The starting design is a nanobody modelled against a putative addiction module antidote protein from Ottowia beijingensis.

Target sequence: MALELQDEQRTIRIKTRPFDMANYLGSEAEITEYLRQALEDGDPAELAAALGDIARARGMTQLARDTGLSRESLYESLSGERAPSSETLFKVIRAMGYKLSLQARP

Starting nanobody: QVQLQESGGGLVQAGGSLRLSCAASGTISSIRITGWYRQAPGKERELVAGILSGGYKVYADSVKGRFTISRDNAKNTVYLQMNSLKPEDTAVYYCAVQLRAKSPSEEELHYWGQGTQVTVSS

Predicted starting complex, target first:
Amino acid sequence: MALELQDEQRTIRIKTRPFDMANYLGSEAEITEYLRQALEDGDPAELAAALGDIARARGMTQLARDTGLSRESLYESLSGERAPSSETLFKVIRAMGYKLSLQARP
Amino acid sequence: QVQLQESGGGLVQAGGSLRLSCAASGTISSIRITGWYRQAPGKERELVAGILSGGYKVYADSVKGRFTISRDNAKNTVYLQMNSLKPEDTAVYYCAVQLRAKSPSEEELHYWGQGTQVTVSS
């Protein structure tokens, strides 16, 4: 009875592979629609969390290079616990190959 | 620090319906993704359906149009409504959650329920 016995009475962090977002979202079009819905919802923390899901699936190290931010800063900023700075959001969105545009509401 | 309790499994005739429940307790505000997975004997565990904190839903192709995932935030419970069940849906169904990763050391944190058996007779 190894480490599993310690899980019954308290939370234990089990180091496993993260969820592969490709299994949740089958195409780039679905990923883009996911991000569009997060933008439409208007909650910056949820947008950050959505970007974080995609970043972790694609590789946080490469995003850190492309944005000039540390991996630690990206994990914290994209956790969805709180809204990141607009500077961070712009850098991340552009590094992922998207751009922001404005549409007038009907 | 999240505990999951599945319920709602059982034996059902082909064409029938079941509703699985996954009740979460503990630090549930940290949950980013809740998913239903299944494992049939001799097969690998596979994703069936998932719901993200913002409400976005995903489904395996094999269950689209038959299964519906939903969430009741007041009860901290995620449901899987399974309609038009087939013998191929027979498996142990597991609820799992992935937490928000706030640092690289937290990237892989997730928790599993103990599973609930679903048996679909022909």

Residues are numbered sequentially along each chain, not by an antibody scheme. All structures and binding effects here are computed, not measured.

The binder's CDR2 lies against the target's helices, with Leu52 and Tyr56 meeting a largely hydrophobic patch of target Met21, Leu25 and Tyr34. Binder Arg32 and Arg100 pair with acidic target residues, both reaching Glu46. The rest of CDR3 runs past target Tyr75 and Glu81 toward the target's N-terminal stretch, while the framework touches target Phe19 and Tyr24.

## Design 1

Carrying L52T/E108D/Y111I, the binder is predicted to bind worse than the running best, here the start. The small, polar Thr52 only grazes target Met21 and Tyr34, which leucine covered. Asp108 and Ile111 let go of target Arg17 and Thr11, and the binder shifts. Any of these losses could contribute.

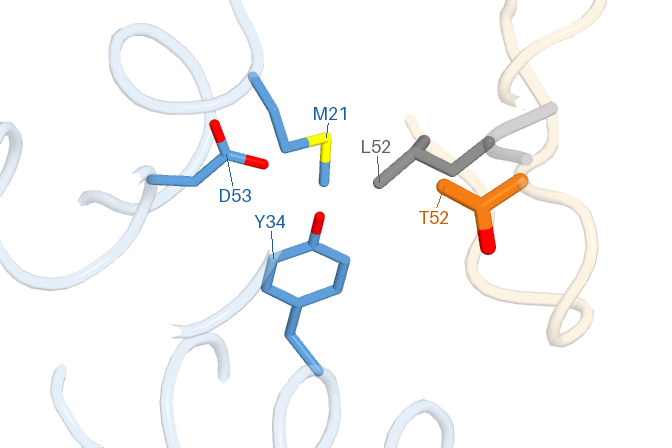
L52T near target Met21, Tyr34 and Asp53, with the old side chain gray, the new one orange and target residues blue. Each close-up shows one of several predicted models, with close polar atoms joined by dashes; only those that persist from model to model count as bonds in the text.

## Design 2

The K102R/L109Y/H110D change is predicted to hurt binding. Arg102 keeps lysine's charge but not its salt bridge to target Glu81, and Tyr109 loses leucine's contact with target Arg13. Position 110 stays marginal. As the binder moves, its Tyr37 also leaves target Phe19.

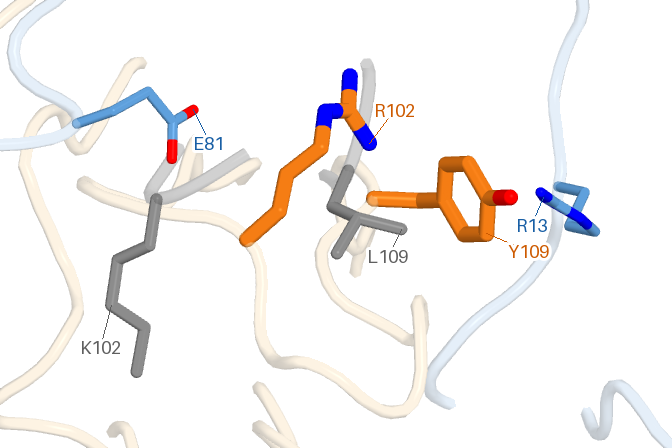
K102R and L109Y with target Arg13 and Glu81, the old binder overlaid on the new pose.

## Design 3

Once A101P/K102R is adopted, the modelled binder holds the target more loosely. Pro101 gives up alanine's contact with target Tyr75, and Arg102 again only brushes target Glu81. Binder Pro104 also leaves Tyr75, suggesting that this stretch of CDR3 sits less snugly.

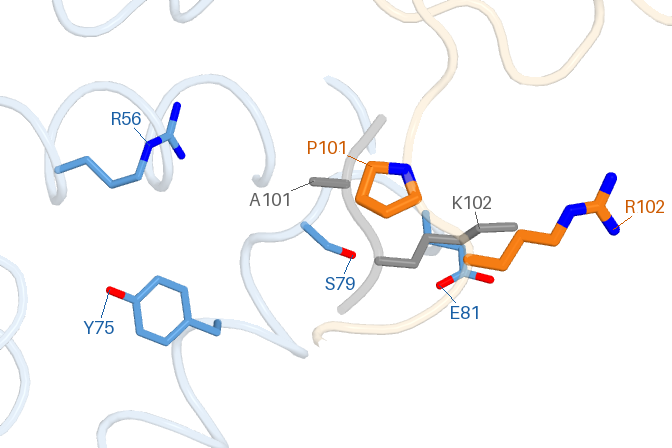
A101P and K102R near target Arg56, Tyr75, Ser79 and Glu81.

## Design 4

The binder bearing I33P/A101P/L109Y outperforms the running best in prediction and replaces it. This time Pro101 rests against both Tyr75 and Arg56 of the target, and its ring may stiffen the loop. Tyr109 keeps target Arg13, while Pro33 releases target Phe19.

The binder resettles, with Ser53 gaining a backbone hydrogen bond to target Tyr34, although Arg32 and Arg100 each lose a salt bridge. Two of these changes appeared in weaker designs, so context evidently matters.

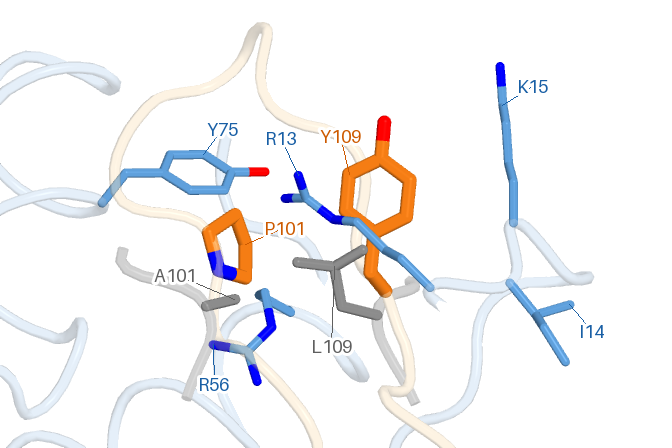
A101P and L109Y with target Arg13, Lys15, Arg56 and Tyr75.

## Design 5

Under G50V/S53M/E107W, the computed interaction is strongly disfavoured. Met53 loses serine's contacts with target Tyr34 and Ala50, and Trp107 trades a salt bridge to target Lys15 for contact with target Pro18. Val50 reaches target Phe19, but the added bulk may displace CDR2, since binder Tyr56 leaves target Leu25 and Glu33.

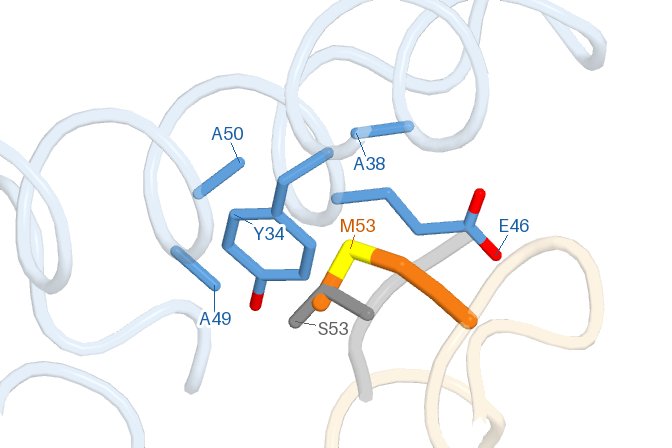
S53M among target Tyr34, Ala38, Glu46, Ala49 and Ala50.

## Design 6

With Q98E/K102R, predicted affinity increases, making this the running best. Where glutamine only skimmed the target, Glu98 hydrogen bonds to the backbone of target Met21 and lies against target Asp20, despite their like charges. Arg102 keeps the backbone hydrogen bond to target Glu76 but loses the Glu81 salt bridge. The new contacts point to position 98, though it is not tested alone.

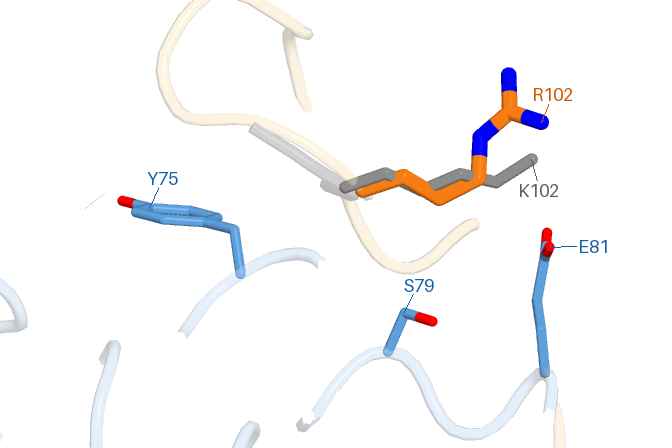
K102R beside target Tyr75, Ser79 and Glu81.

## Design 7

Carrying L52F/Y56Q/R100Y, the binder is expected to bind far worse than the running best. It cannot be placed reliably, so only the old contacts are informative. Leu52 and Tyr56 covered target Leu25 and Tyr34, and Arg100 paired with target Asp53. Disturbing both hydrophobic fit and charge pairing may be too much.

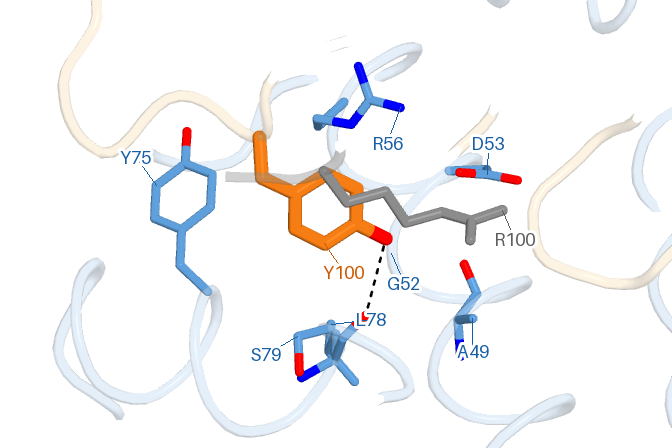
R100Y near target Ala49, Asp53, Arg56 and Ser79.

## Design 8

The P104V/Y109F/Y111W change hurts predicted binding. Pro104 nestled against target Arg71, Glu72 and Tyr75, whereas valine keeps only Tyr75. Phe109 and Trp111 remain aromatic but lose target Arg13 and Thr11. Binder Tyr37 also drops its hydrogen bond to the target's Phe19 backbone.

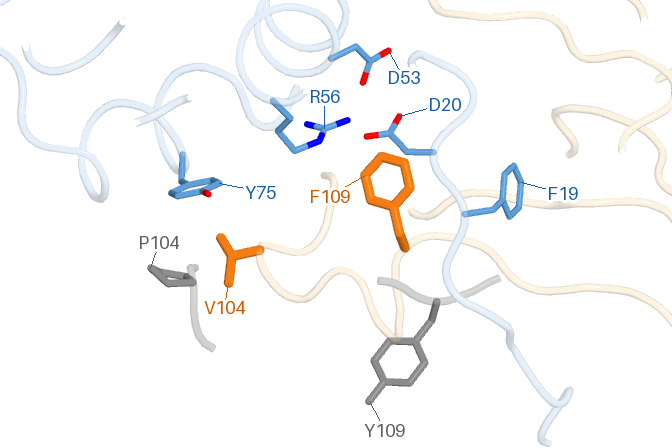
P104V and Y109F with target Phe19, Asp20 and Tyr75, the old binder overlaid on the new pose.

## Design 9

Once E98Q/Y109L/Y111L is adopted, the binder is predicted to bind more tightly and becomes the running best. The restored Gln98 keeps the bond to the target's Met21 backbone and now hydrogen bonds to target Asp20 too, plausibly relieving the repulsion between two acids. Neither leucine touches the target consistently, so the lost contacts with target Arg13 and Thr11 seem dispensable.

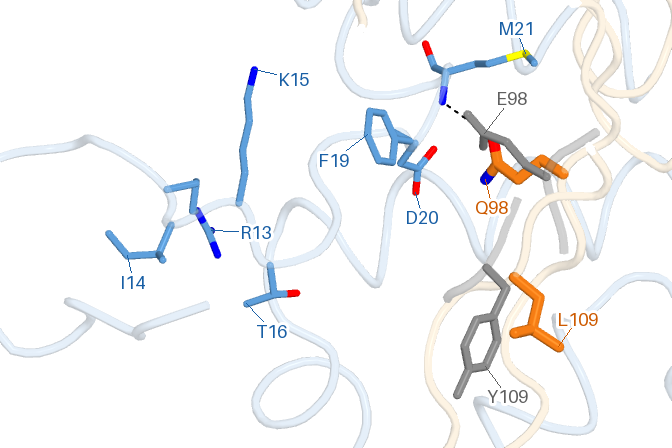
E98Q and Y109L with target Arg13, Phe19, Asp20 and Met21.

## Design 10

The binder bearing Q98K/R102Y underperforms the running best in prediction. Lys98 forms salt bridges with target Asp20 and Asp53, but loses the bond to target Met21 and approaches the positive target Arg56. A neutral amide may better suit these mixed charges. Tyr102 adds contact with target Glu76 and Ser79 without rescuing the design.

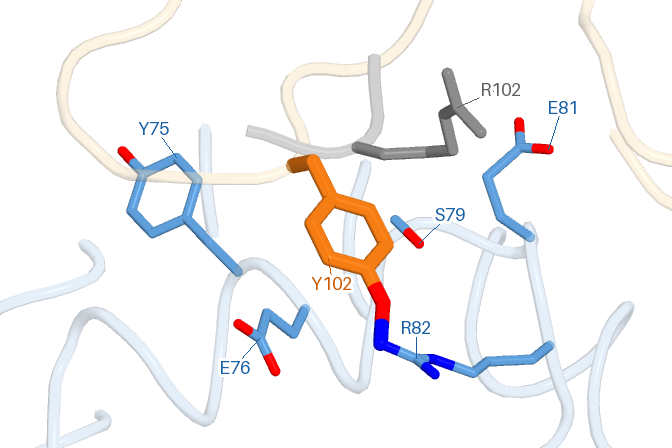
R102Y beside target Glu76, Ser79 and Glu81.

## Design 11

Under L52K/V58K, the modelled interaction is heavily disfavoured. Lys52 keeps target Tyr34 but loses Met21 and Leu25, while Lys58 keeps target Tyr24 and loses Leu25. The binder shifts, probably because charged side chains are costly to bury against this greasy surface.

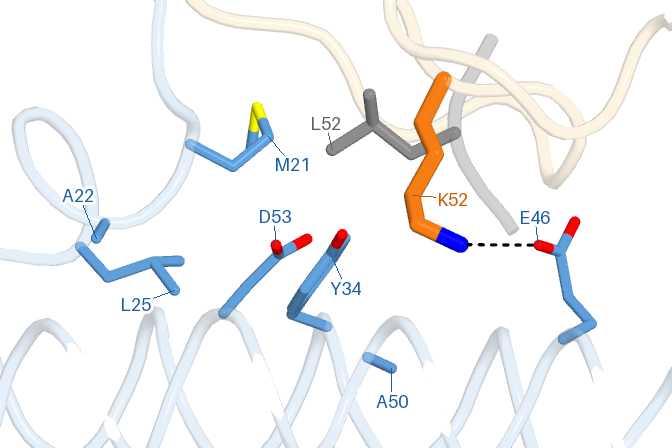
L52K near target Met21, Leu25 and Tyr34.

## Design 12

With Q98P/E107Q, predicted affinity falls sharply. Pro98 touches target Phe19, but has no polar side chain to replace glutamine's hydrogen bonds to target Asp20 and Met21. Position 107 makes little contact either way. The binder moves, and its Arg32 loses a salt bridge to target Glu81.

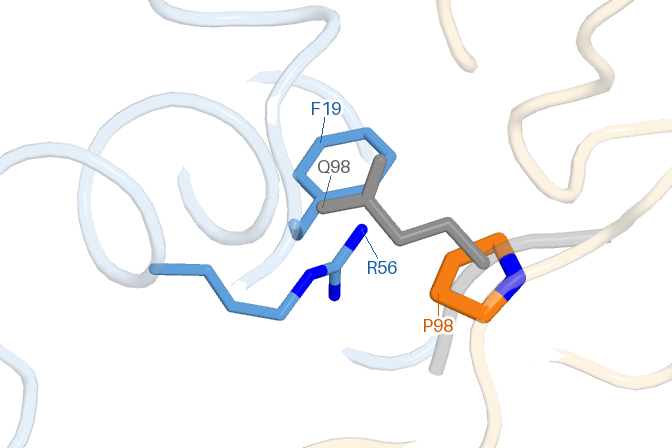
Q98P with target Phe19 and Arg56, the old binder overlaid on the new pose.

## Design 13

Carrying G35S/Y56M/S103R, the binder is predicted to bind far worse, with no trustworthy placement. Gly35 and Ser103 were marginal contacts, whereas Tyr56 spanned target Leu25, Glu33, Tyr34 and Gln37. A flexible methionine may be a poor substitute for that flat ring.

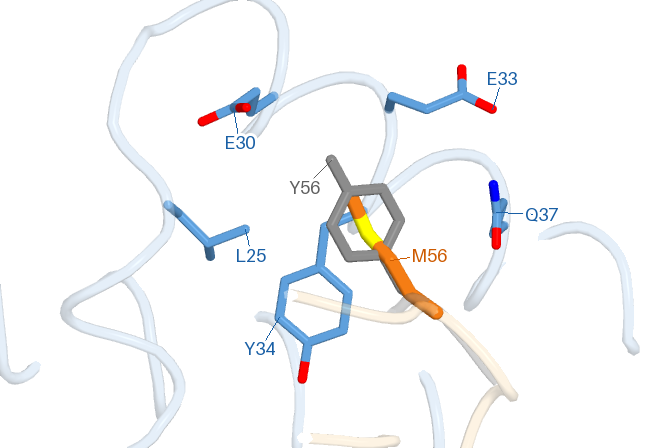
Y56M with target Leu25, Glu33, Tyr34 and Gln37, the variant overlaid on the earlier design's pose.

## Design 14

The G50Q/Y56W/S103N change badly hurts predicted binding, and the arrangement of the complex is again uncertain. Tryptophan keeps position 56 aromatic but may not fit tyrosine's space. Gln50 could equally crowd target Met21, which glycine just reached.

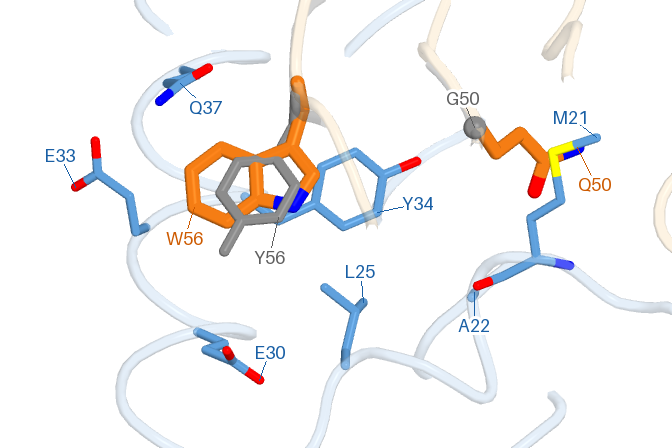
Y56W and G50Q with target Met21, Leu25 and Tyr34, the variant overlaid on the earlier design's pose.

## Design 15

Once T34I/Y56H/S103D is adopted, the modelled binder holds far more loosely. His56 keeps none of tyrosine's contacts, Ile34 and Asp103 remain peripheral, and the displaced framework loses contacts with target Met21 and Phe19. Every replacement of Tyr56 so far accompanies a large predicted loss, though always alongside other changes.

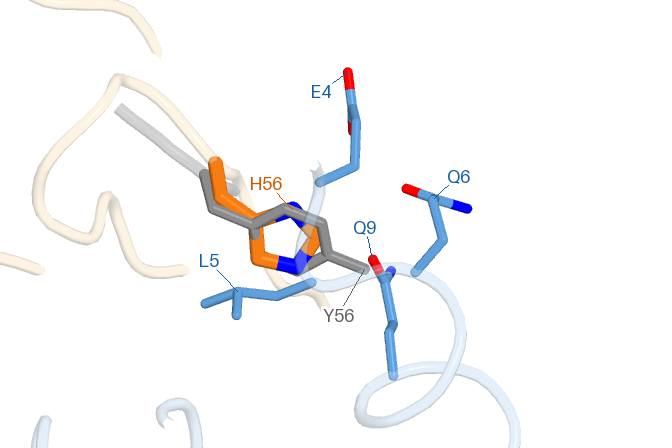
Y56H with target Glu4, Leu5, Gln6 and Gln9, the old binder overlaid on the new pose.

## Design 16

The binder bearing P33L/E107N/H110Y falls far short of the running best in prediction and docks differently. Leu33 meets target Phe19 where proline met Met21. Tyr110 keeps histidine's hydrogen bond to the Phe19 backbone but not its close fit, and position 107 stays unengaged. These modest differences hardly explain so large a drop.

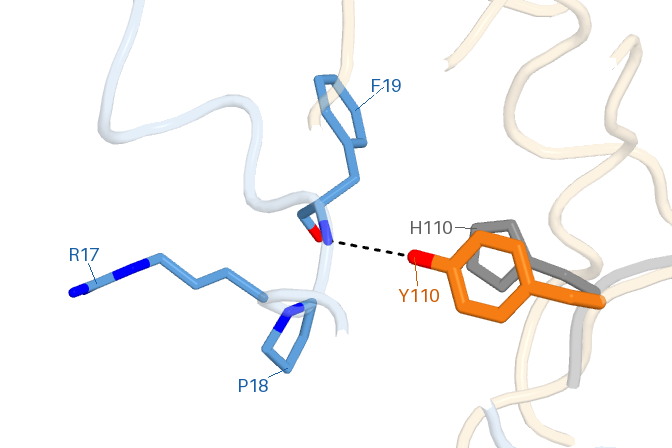
H110Y with target Arg17, Pro18 and Phe19, the old binder overlaid on the new pose.

## Design 17

Under G54M/R102P/S103N, the computed interaction is strongly disfavoured. Met54 gains contacts with target Tyr34, Ala38, Glu46 and Ala50, but the binder shifts and Asn103 is out of contact. Pro102 loses both target Glu81 and the backbone hydrogen bond to target Glu76. Proline has no backbone NH, which may explain the broken bond.

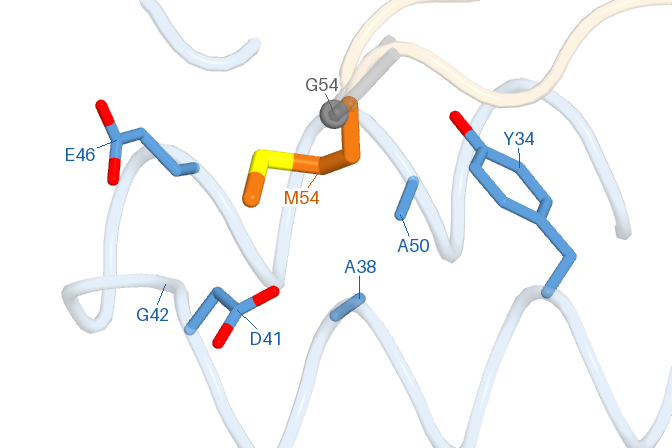
G54M among target Tyr34, Ala38, Glu46 and Ala50, the old binder overlaid on the new pose.

## Design 18

With I31M/R32W, predicted affinity decreases. Met31 keeps target Ala45 and Glu46 but loses Gly80. Trp32 gives up arginine's salt bridge to target Glu81 and finds no lasting partner, suggesting that a positive charge suits this spot better than a large ring.

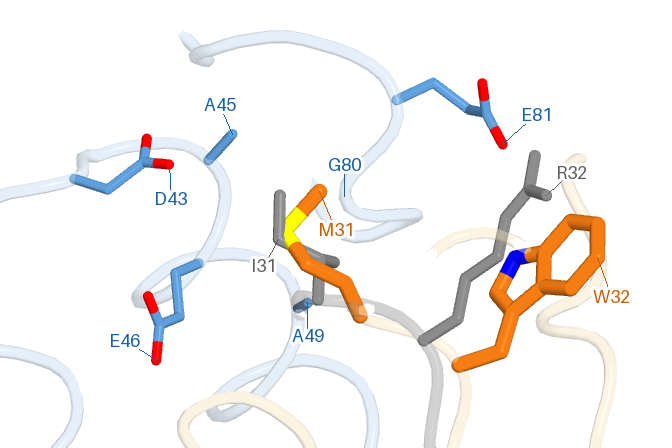
I31M and R32W near target Ala45, Glu46, Gly80 and Glu81.

## What the target wants

The best overall is design 9, which differs from the start by I33P/A101P/K102R/Y111L. It is predicted to bind far better than the start, with a confidently modelled interface.

Final nanobody: QVQLQESGGGLVQAGGSLRLSCAASGTISSIRPTGWYRQAPGKERELVAGILSGGYKVYADSVKGRFTISRDNAKNTVYLQMNSLKPEDTAVYYCAVQLRPRSPSEEELHLWGQGTQVTVSS

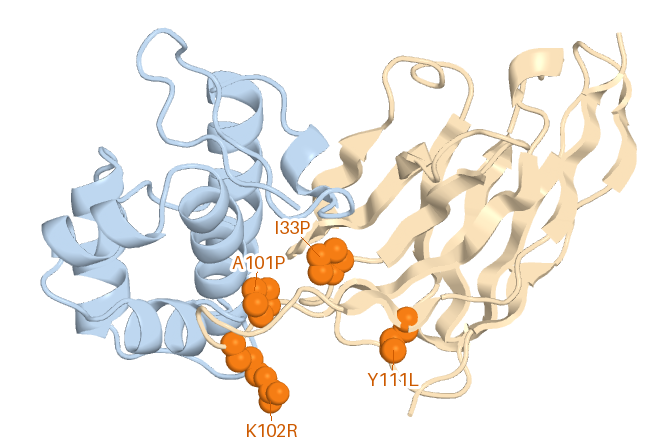
The final complex, with the target pale blue, the binder pale orange and the side chains changed from the start as orange spheres.

The predictions favour hydrophobic cover for target Met21, Tyr24, Leu25 and Tyr34, supplied by binder Leu47, Leu52, Val58 and the ring of Tyr56. Target Phe19 is enclosed by framework residues and binder His110. At binder position 98, they favour a neutral amide that hydrogen bonds to target Asp20 and the Met21 backbone.

Binder Arg32 and Arg100 supply positive charge for target Glu81 and Asp53. Prolines at binder positions 101 and 104 fit against target Tyr75, with position 102 bonding to the target's Glu76 backbone.

The predictions argue against charged or small polar residues at binder position 52, replacing Tyr56, adding bulk at 50, 53 or 54, and proline at 98 or 102. Since every design combines changes, these preferences are inferences from recurring patterns and modelled contacts.